# Substitutions in a minibinder against a DUF2188 domain-containing protein

Target, a DUF2188 domain-containing protein from Hyphomicrobiales (possibly one domain of it): MPIYRLEPVDRDSPHWQRSWHRDVCLVGAASEAEARELAAAVFDQVVRHQGREPLVAPWSNKDLVTCTEADSVPDHMAEGMVALPDGLGGWQLRGQGVDSTEIDS

Starting design, a 94-residue minibinder: SMTLTKEEFIEVLKKSGKDKKFRKLMKRYKDKIEKTKDPKEREELGRKAGFNVYEKAQRVLRKEGVPVEEVEEDLQNHVKEAIKTGLVFEVIVN

Here is the predicted structure of the unmutated complex.
């Protein structure tokens, strides 16, 4: 089962308003298309946008997010899971079957 | 249906044995945010902190049998505000 690395290309694009996360993530999925769908399911958010050009969902857009196979992965990464940086040098996991281990002293 | 108050949430953390760990995590984020001078980096760190703390809070509440959907509105709004200001939960601190 592959783990994909999804990495934003242009974080200043207004399309990122549709995502609460605009940094790298890892996704356990059977394909790139599935990886992008899983990332969008976790990170996409609804935006009110009156009278302006429509915003594109960034995670599914190949011009905004690159997708490669990951070189290294967090422990317990499995299909259906999404990992994102915690800002403290580690990873936080989302998805089915994630044990809530979590808060180290 | 009722939403969980700040005090009720803190009591759940104490009963679960997670109160000290949450305070430590919040302090790590607070200290790092205070040392981060670039506004864009502070905002991004705030998003990561808010998302991490919110998800962990939800897991504790589910384990303790608290109805998560009634709590989510208050916690989600608090996380959104923390993201905007680059600050992390004061509602969890005790």
């Amino acid at each position: 089962m592959p783990i994909y690395r999804l990495e934003p290309v242009d974080r200043d694009s207004p399309h990122w308003q549709r995502s609460w996360h605009r940094d790298v993530c890892l996704v356990g999925a059977a394909s790139e298309a599935e990886a992008r769908e899983l990332a969008a399911a976790v990170f996409d958010q609804v935006v009110r946008h009156q009278g302006r050009e429509p915003l594109v969902a960034p995670w599914s857009n190949k011009d905004l997010v690159t997708c490669t196979e990951a070189d290294s992965v967090p422990d317990h990464m499995a299909e259906g899971m999404v990992a994102l940086p915690d800002g403290l040098g580690g990873w936080q996991l989302r998805g089915q079957g994630v044990d809530s281990t979590e808060i180290d002293s | 249906s009722m939403t969980l108050t700040k005090e009720e949430f803190i009591e759940v953390l104490k009963k679960s044995g997670k109160d000290k760990k949450f305070r430590k995590l919040m302090k790590r984020y607070k200290d790092k945010i205070e040392k981060t001078k670039d506004p864009k980096e502070r905002e991004e760190l705030g998003r990561k902190a808010g998302f991490n703390v919110y998800e962990k809070a939800q897991r504790v509440l589910r384990k303790e049998g608290v109805p998560v959907e009634e709590v989510e509105e208050d916690l989600q709004n608090h996380v959104k505000e923390a993201i905007k200001t680059g600050l992390v939960f004061e509602v969890i601190v005790n």

The site comprised target strand residues Leu84, Pro85, Gln92 and Arg94, with loop segments around Trp20 and Asp23, Asp86 to Leu88, and Ser100 to Ser105. Binder helix 2 lay against target Asp86 to Leu88 and Ile103, while helix 3 covered the strands and neighboring loops. All structures and outcomes were computed rather than measured, so each statement about binding is a prediction from a modeled interface. A script chose the substitutions, all in the binder, and each trial was built on and compared with the best design so far.

## Trial 1

Changing phenylalanine 22 to leucine and lysine 32 to aspartate was predicted to be severely damaging. In helix 2, Phe22 had rested against target Ile103, and Lys32 had hydrogen-bonded to the backbone of target Gly87. The variant could not be placed reliably. Leucine offers less nonpolar surface and aspartate cannot donate that bond, so either may have contributed.

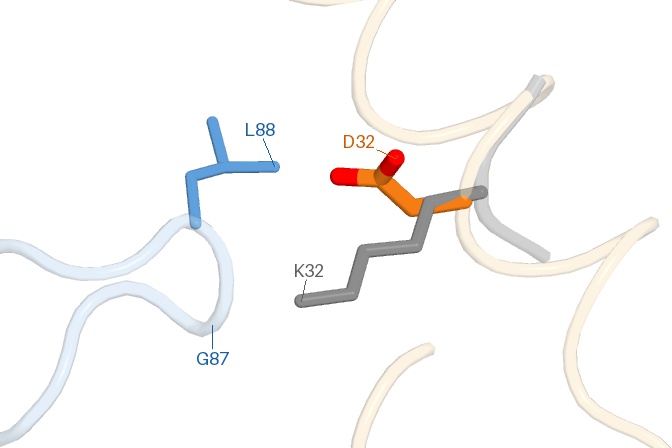
Lysine 32 (gray) to aspartate (orange), overlaid on the earlier pose, with target Gly87 and Leu88 (blue). The close-ups each come from a single predicted structure, whose polar contacts are dashed; the text goes by what most predictions agree on, which may be fewer bonds.

## Trial 2

The calculation strongly weighed the pair as follows: leucine 45 to phenylalanine with glutamate 55 to isoleucine was heavily disfavored. In helix 3, Leu45 had touched target Gly87, and Glu55 had formed a salt bridge with target Arg94. No dependable binding geometry emerged. Isoleucine cannot pair with arginine's charge, which was one plausible cost.

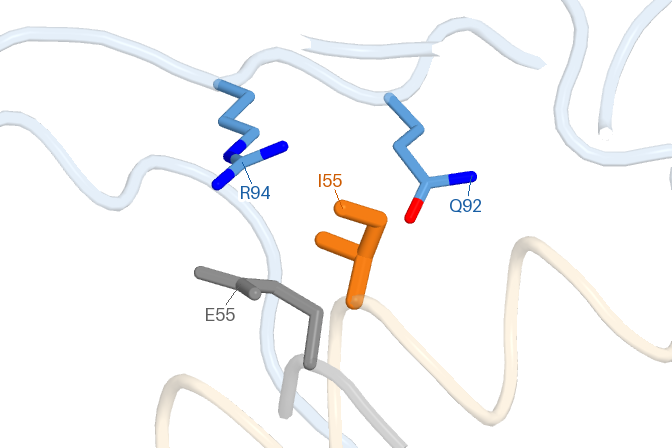
Glutamate 55 to isoleucine, with target Gln92 and Arg94.

## Trial 3

With tyrosine 29 to arginine and phenylalanine 51 to aspartate, the design was expected to be a much weaker binder. Tyr29 had contacted target Asp86 and Leu88, hydrogen-bonding to the former's backbone, while Phe51 had lain against target Trp20, Leu84 and Arg94. The new arrangement was uncertain, but charged groups probably suited these partly nonpolar surfaces poorly.

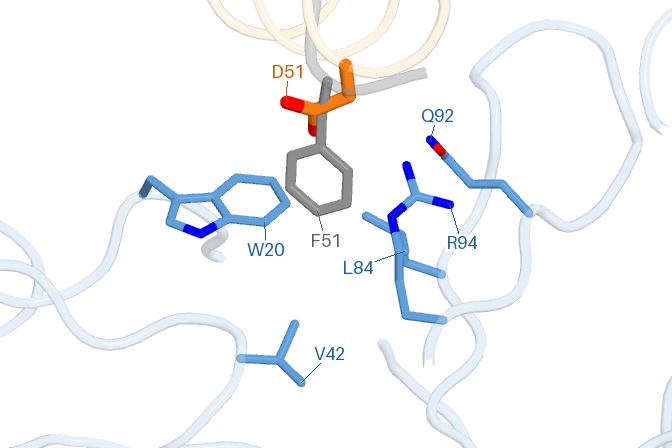
Phenylalanine 51 to aspartate, overlaid on the earlier pose, with target Trp20, Leu84, Gln92 and Arg94.

## Trial 4

Leucine 45 to tyrosine, combined with phenylalanine 51 to glutamate, was expected to hurt greatly. Modeling gave no trustworthy complex. A large ring may have crowded target Gly87, and a carboxylate may have been costly to bury where Phe51 had covered target Trp20 and Leu84.

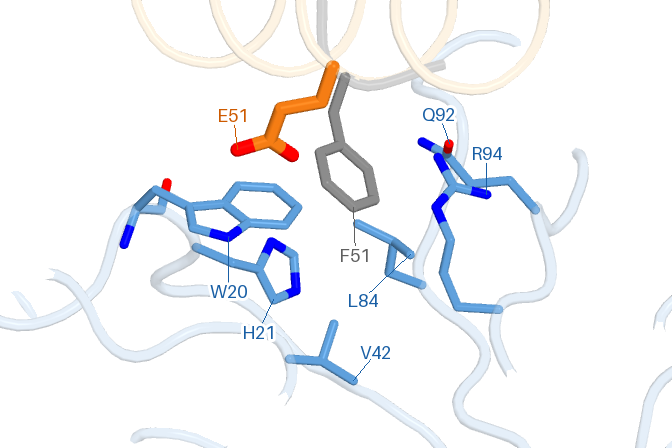
Phenylalanine 51 to glutamate, overlaid on the earlier pose, with target Trp20, Leu84, Gln92 and Arg94.

## Trial 5

Lysine 18 to glutamate with lysine 48 to isoleucine was disfavored by the calculation. Lys18 had only grazed target Glu102, whereas Lys48 had contacted target Pro85 and Asp86 and formed a salt bridge with target Asp23. The variant's placement was unresolved. Losing that bridge, or adding negative charge near an acidic loop, could explain the decline.

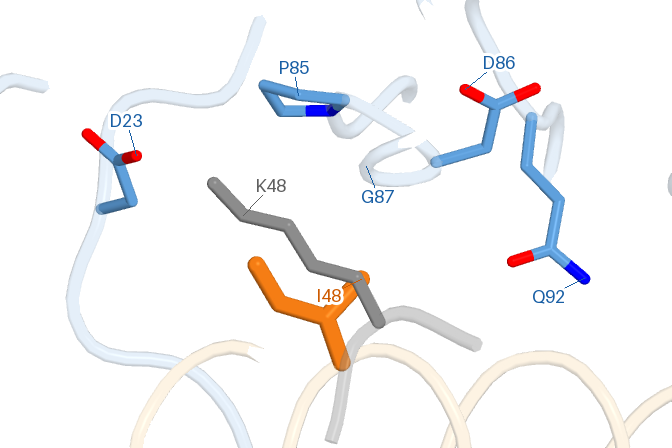
Lysine 48 to isoleucine, with target Asp23, Pro85 and Asp86.

## Trial 6

Changing lysine 6 to glutamate and lysine 48 to tyrosine was predicted to be highly advantageous, and both were carried forward. Position 6, in helix 1, made no persistent target contact before or after. Tyr48 exchanged the salt bridge to target Asp23 for a hydrogen bond, kept target Pro85 and Asp86, and added packing with His21 and Gly87 and a backbone hydrogen bond with Gln92. Binder Phe51 lost its packing against target Leu84 and Arg94. A broad ring spanning two target loops probably drove the gain, although it was not tested alone.

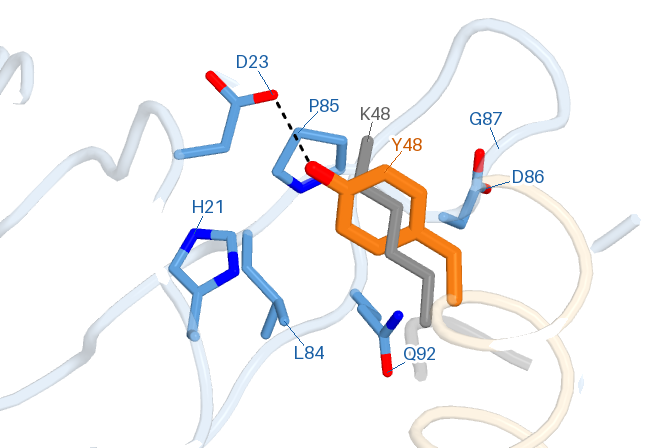
Lysine 48 to tyrosine, with target His21, Asp23, Leu84 to Gly87, and Gln92.

## Trial 7

The variant carrying lysine 24 to leucine and leucine 45 to phenylalanine was expected to be a weaker binder. Position 24 lost a marginal contact with target Ser105, while Phe45 kept target Gly87 and also reached Leu88. These contacts did not explain the decline.

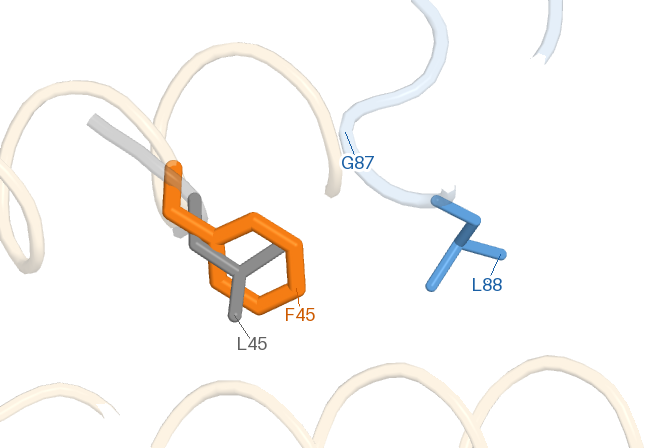
Leucine 45 to phenylalanine, with target Gly87 and Leu88.

## Trial 8

Tyrosine 29 to arginine and tyrosine 48 to arginine were together predicted to be very damaging. Both rings had lain against the target loop around Asp86, and the variant found no reliable position. Although arginine might seem suited to this acidic region, its flexible chain apparently could not replace the aromatic packing at one or both sites.

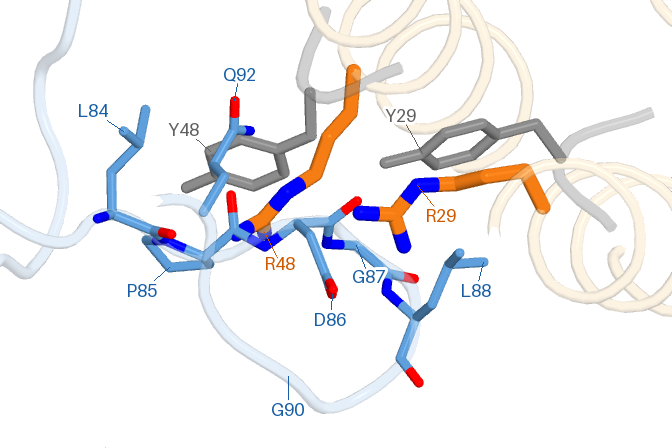
Tyrosines 29 and 48 to arginine, overlaid on the earlier pose, with target Leu84 to Leu88 and Gln92.

## Trial 9

Pairing tyrosine 29 to tryptophan with glutamate 44 to tyrosine was strongly disfavored by the calculation. Glu44 had sat near the like-charged target Asp23, yet the variant lacking that repulsion could not be placed with confidence. Tryptophan may have been too bulky, or unable to reproduce Tyr29's hydrogen bond to the target Asp86 backbone.

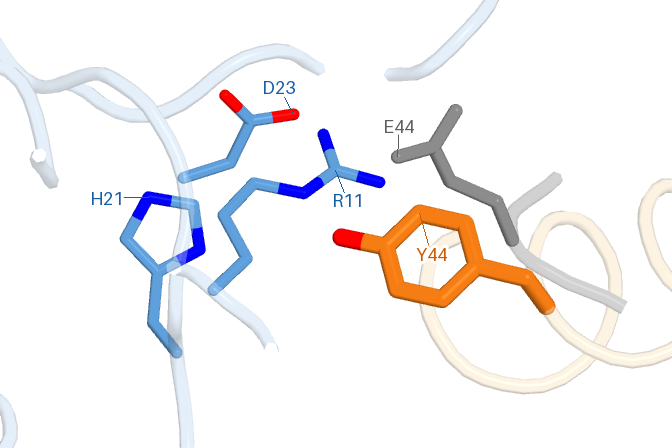
Glutamate 44 to tyrosine, overlaid on the earlier pose, with target Arg11, His21 and Asp23.

## Trial 10

Arginine 47 to phenylalanine, combined with phenylalanine 51 to threonine, was expected to help, and both were kept. Arg47 had made no lasting contact, but Phe47 took over target Trp20 from position 51. Thr51 hydrogen-bonded to target Gln92 and retained the backbone bond with Arg94. The pair thus seemed complementary, moving the ring one helical turn and freeing position 51 for a polar interaction.

Elsewhere, binder Arg59 gained contacts with target Leu93 and Val98, while binder Leu25 lost its packing with target Ile103, and binder Tyr48 its backbone bond with target Gln92.

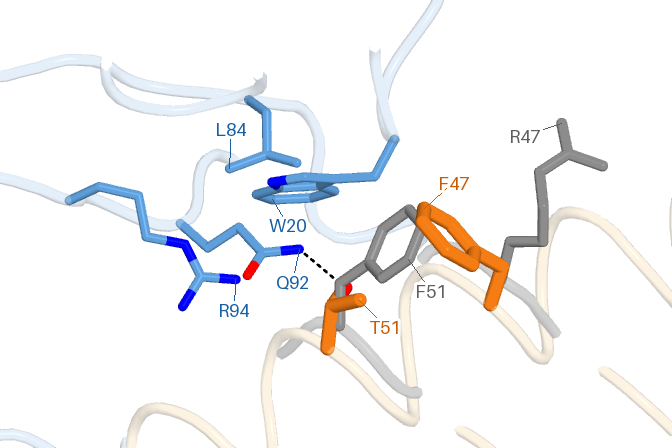
Arginine 47 to phenylalanine and phenylalanine 51 to threonine, with target Trp20, Leu84, Gln92 and Arg94.

## Trial 11

After asparagine 52 to threonine and arginine 59 to glutamate, a far weaker binder was expected. Asn52 had engaged target Gln92 through packing and a backbone hydrogen bond. Arg59 had bonded to the target Leu93 backbone and touched Val98 and Ser100. No convincing complex resulted. Glutamate cannot donate arginine's hydrogen bond, and branched threonine may have fitted the helix poorly here.

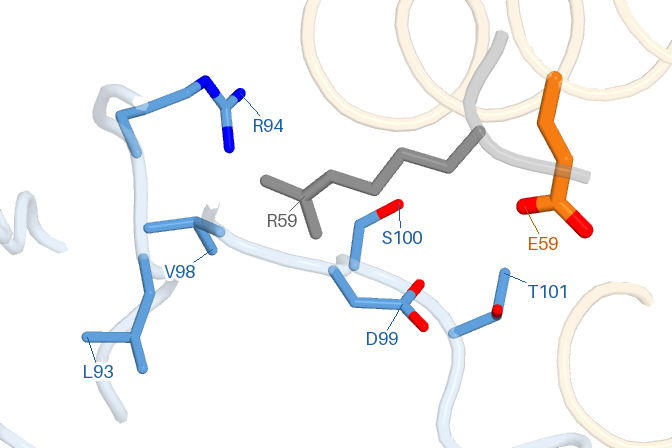
Arginine 59 to glutamate, with target Leu93, Arg94 and Val98 to Thr101.

## Trial 12

Arginine 28 to methionine with phenylalanine 47 to methionine was predicted to be damaging. Met28 preserved the contact with target Leu88, but Met47 did not hold target Trp20, suggesting that an aromatic ring mattered there. Binder Leu25 regained target Ile103, while binder Arg59 lost its bond to target Leu93.

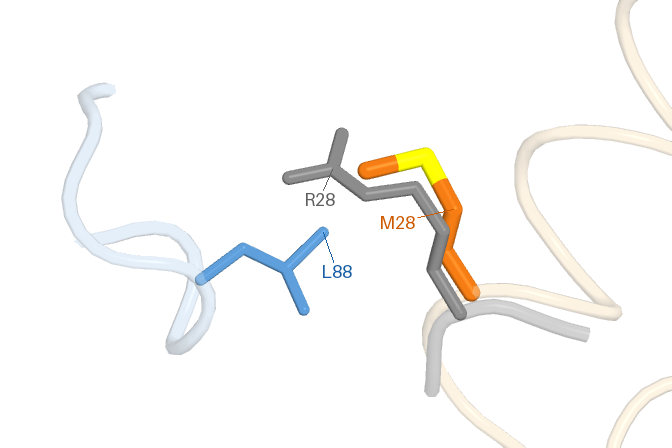
Arginine 28 to methionine, with target Leu88.

## Trial 13

Changing leucine 25 to phenylalanine and leucine 45 to tyrosine was expected to hurt substantially. Leu25 had only brushed target Leu88 and Ile103, and Leu45 had rested on target Gly87. The binding mode became uncertain, perhaps through crowding. Every aromatic tried at position 45 accompanied a decline, though always alongside another substitution.

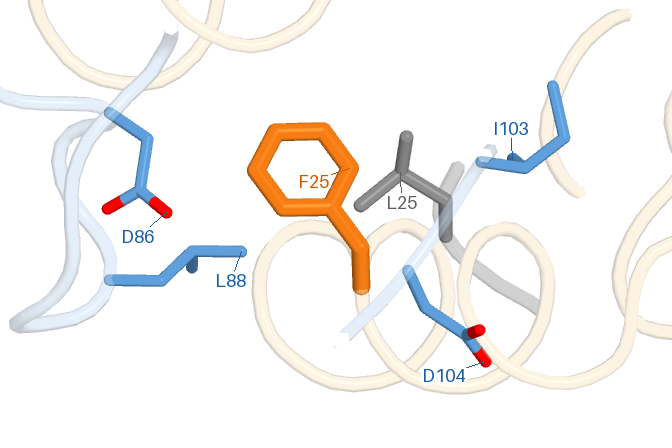
Leucine 25 to phenylalanine, overlaid on the earlier pose, with target Asp86, Leu88, Ile103 and Asp104.

## Trial 14

Phenylalanine 22 to leucine plus asparagine 52 to glutamine was disfavored by the calculation. Gln52 maintained the interactions with target Gln92, but Leu22 lost target Ile103, as did binder Lys21 and Lys56, and binder Lys18 stopped packing against target Thr101. Target Asp99 gained a salt bridge with binder Arg59 but also came near the like-charged binder Glu55. A looser hold on the target's C-terminal segment was the likely cost.

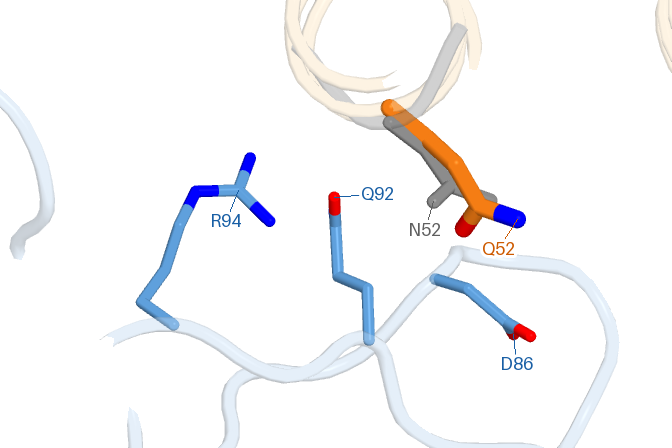
Asparagine 52 to glutamine, with target Asp86, Gln92 and Arg94.

## Trial 15

Phenylalanine 22 to isoleucine and arginine 28 to tyrosine were jointly predicted to be severely damaging. The original side chains had contacted target Ile103 and Leu88, respectively, and the new contacts could not be established. Isoleucine, like leucine, may have fallen short of target Ile103, although Tyr28 could also have contributed.

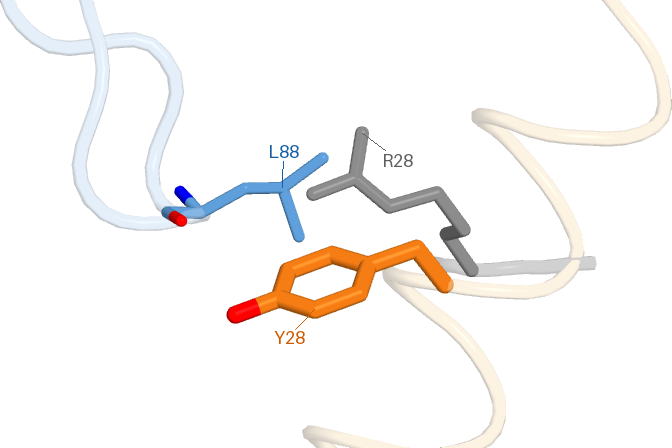
Arginine 28 to tyrosine, overlaid on the earlier pose, with target Leu88.

## Trial 16

With glutamate 55 to aspartate and arginine 59 to alanine, the design was expected to be a stronger binder, and both were retained. Asp55 kept the salt bridge with target Arg94 and added a hydrogen bond to Ser100. Ala59 gave up target Leu93 and Val98 but still touched Ser100, and no longer placed a positive charge beside Arg94. Binder Leu25 and Val60 gained packing with target Ile103 and Thr101, respectively. Shorter side chains and less repulsion may have let this target segment settle closer.

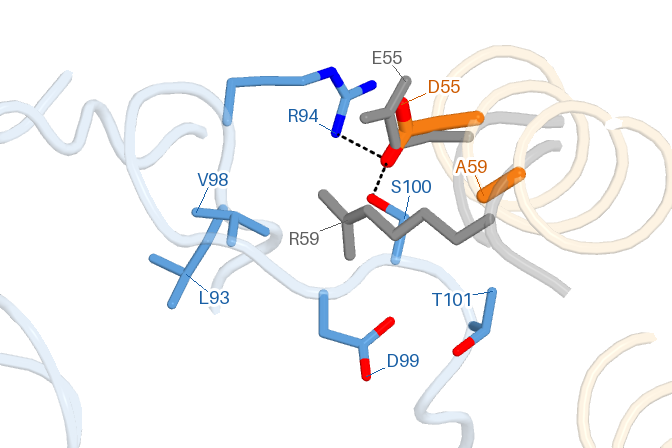
Glutamate 55 to aspartate and arginine 59 to alanine, with target Leu93, Arg94 and Val98 to Thr101.

## Trial 17

Reverting tyrosine 48 to lysine and aspartate 55 to glutamate was heavily disfavored by the calculation. Tyr48 had covered target His21 and Leu84 to Gly87, and Asp55 had linked target Arg94 and Ser100. The variant had no dependable placement. Losing the ring was probably costly, consistent with trial 6, but the two effects were not separated.

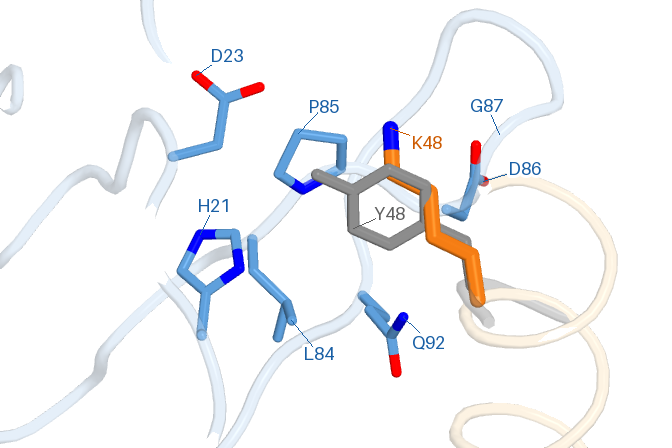
Tyrosine 48 to lysine, overlaid on the earlier pose, with target His21, Asp23, Leu84 to Gly87, and Gln92.

## The resulting design

The best design overall came from trial 16: SMTLTEEEFIEVLKKSGKDKKFRKLMKRYKDKIEKTKDPKEREELGFYAGTNVYDKAQAVLRKEGVPVEEVEEDLQNHVKEAIKTGLVFEVIVN

It carried Glu6, Phe47, Tyr48, Thr51, Asp55 and Ala59. Its interface was modeled with confidence, and it was expected to be a much stronger binder than the starting design.

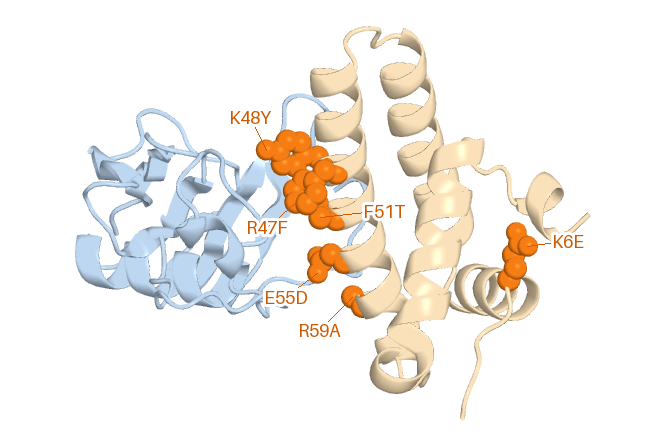
The final complex, with the target pale blue, the binder pale orange and the substituted side chains as orange spheres.

## What this target wants from a binder

On binder helix 3, the predictions favored tyrosine at 48, spanning target His21 and Leu84 to Gly87, and an aromatic at 47 against target Trp20. They also favored small, neutral polar residues at 51 and 52 for target Gln92, and a short acid at 55 for target Arg94 and Ser100, paired with a small residue at 59. On helix 2, they favored keeping Phe22 against target Ile103, with Tyr29 and Lys32 donating hydrogen bonds to the target backbone at Asp86 and Gly87.

The predictions disfavored designs with aromatics at binder position 45, acids at 51 or 59, aliphatic residues at 22 or 55, or replacements for either Tyr29 or Tyr48. Because substitutions always came in pairs, each single-position preference remains an inference.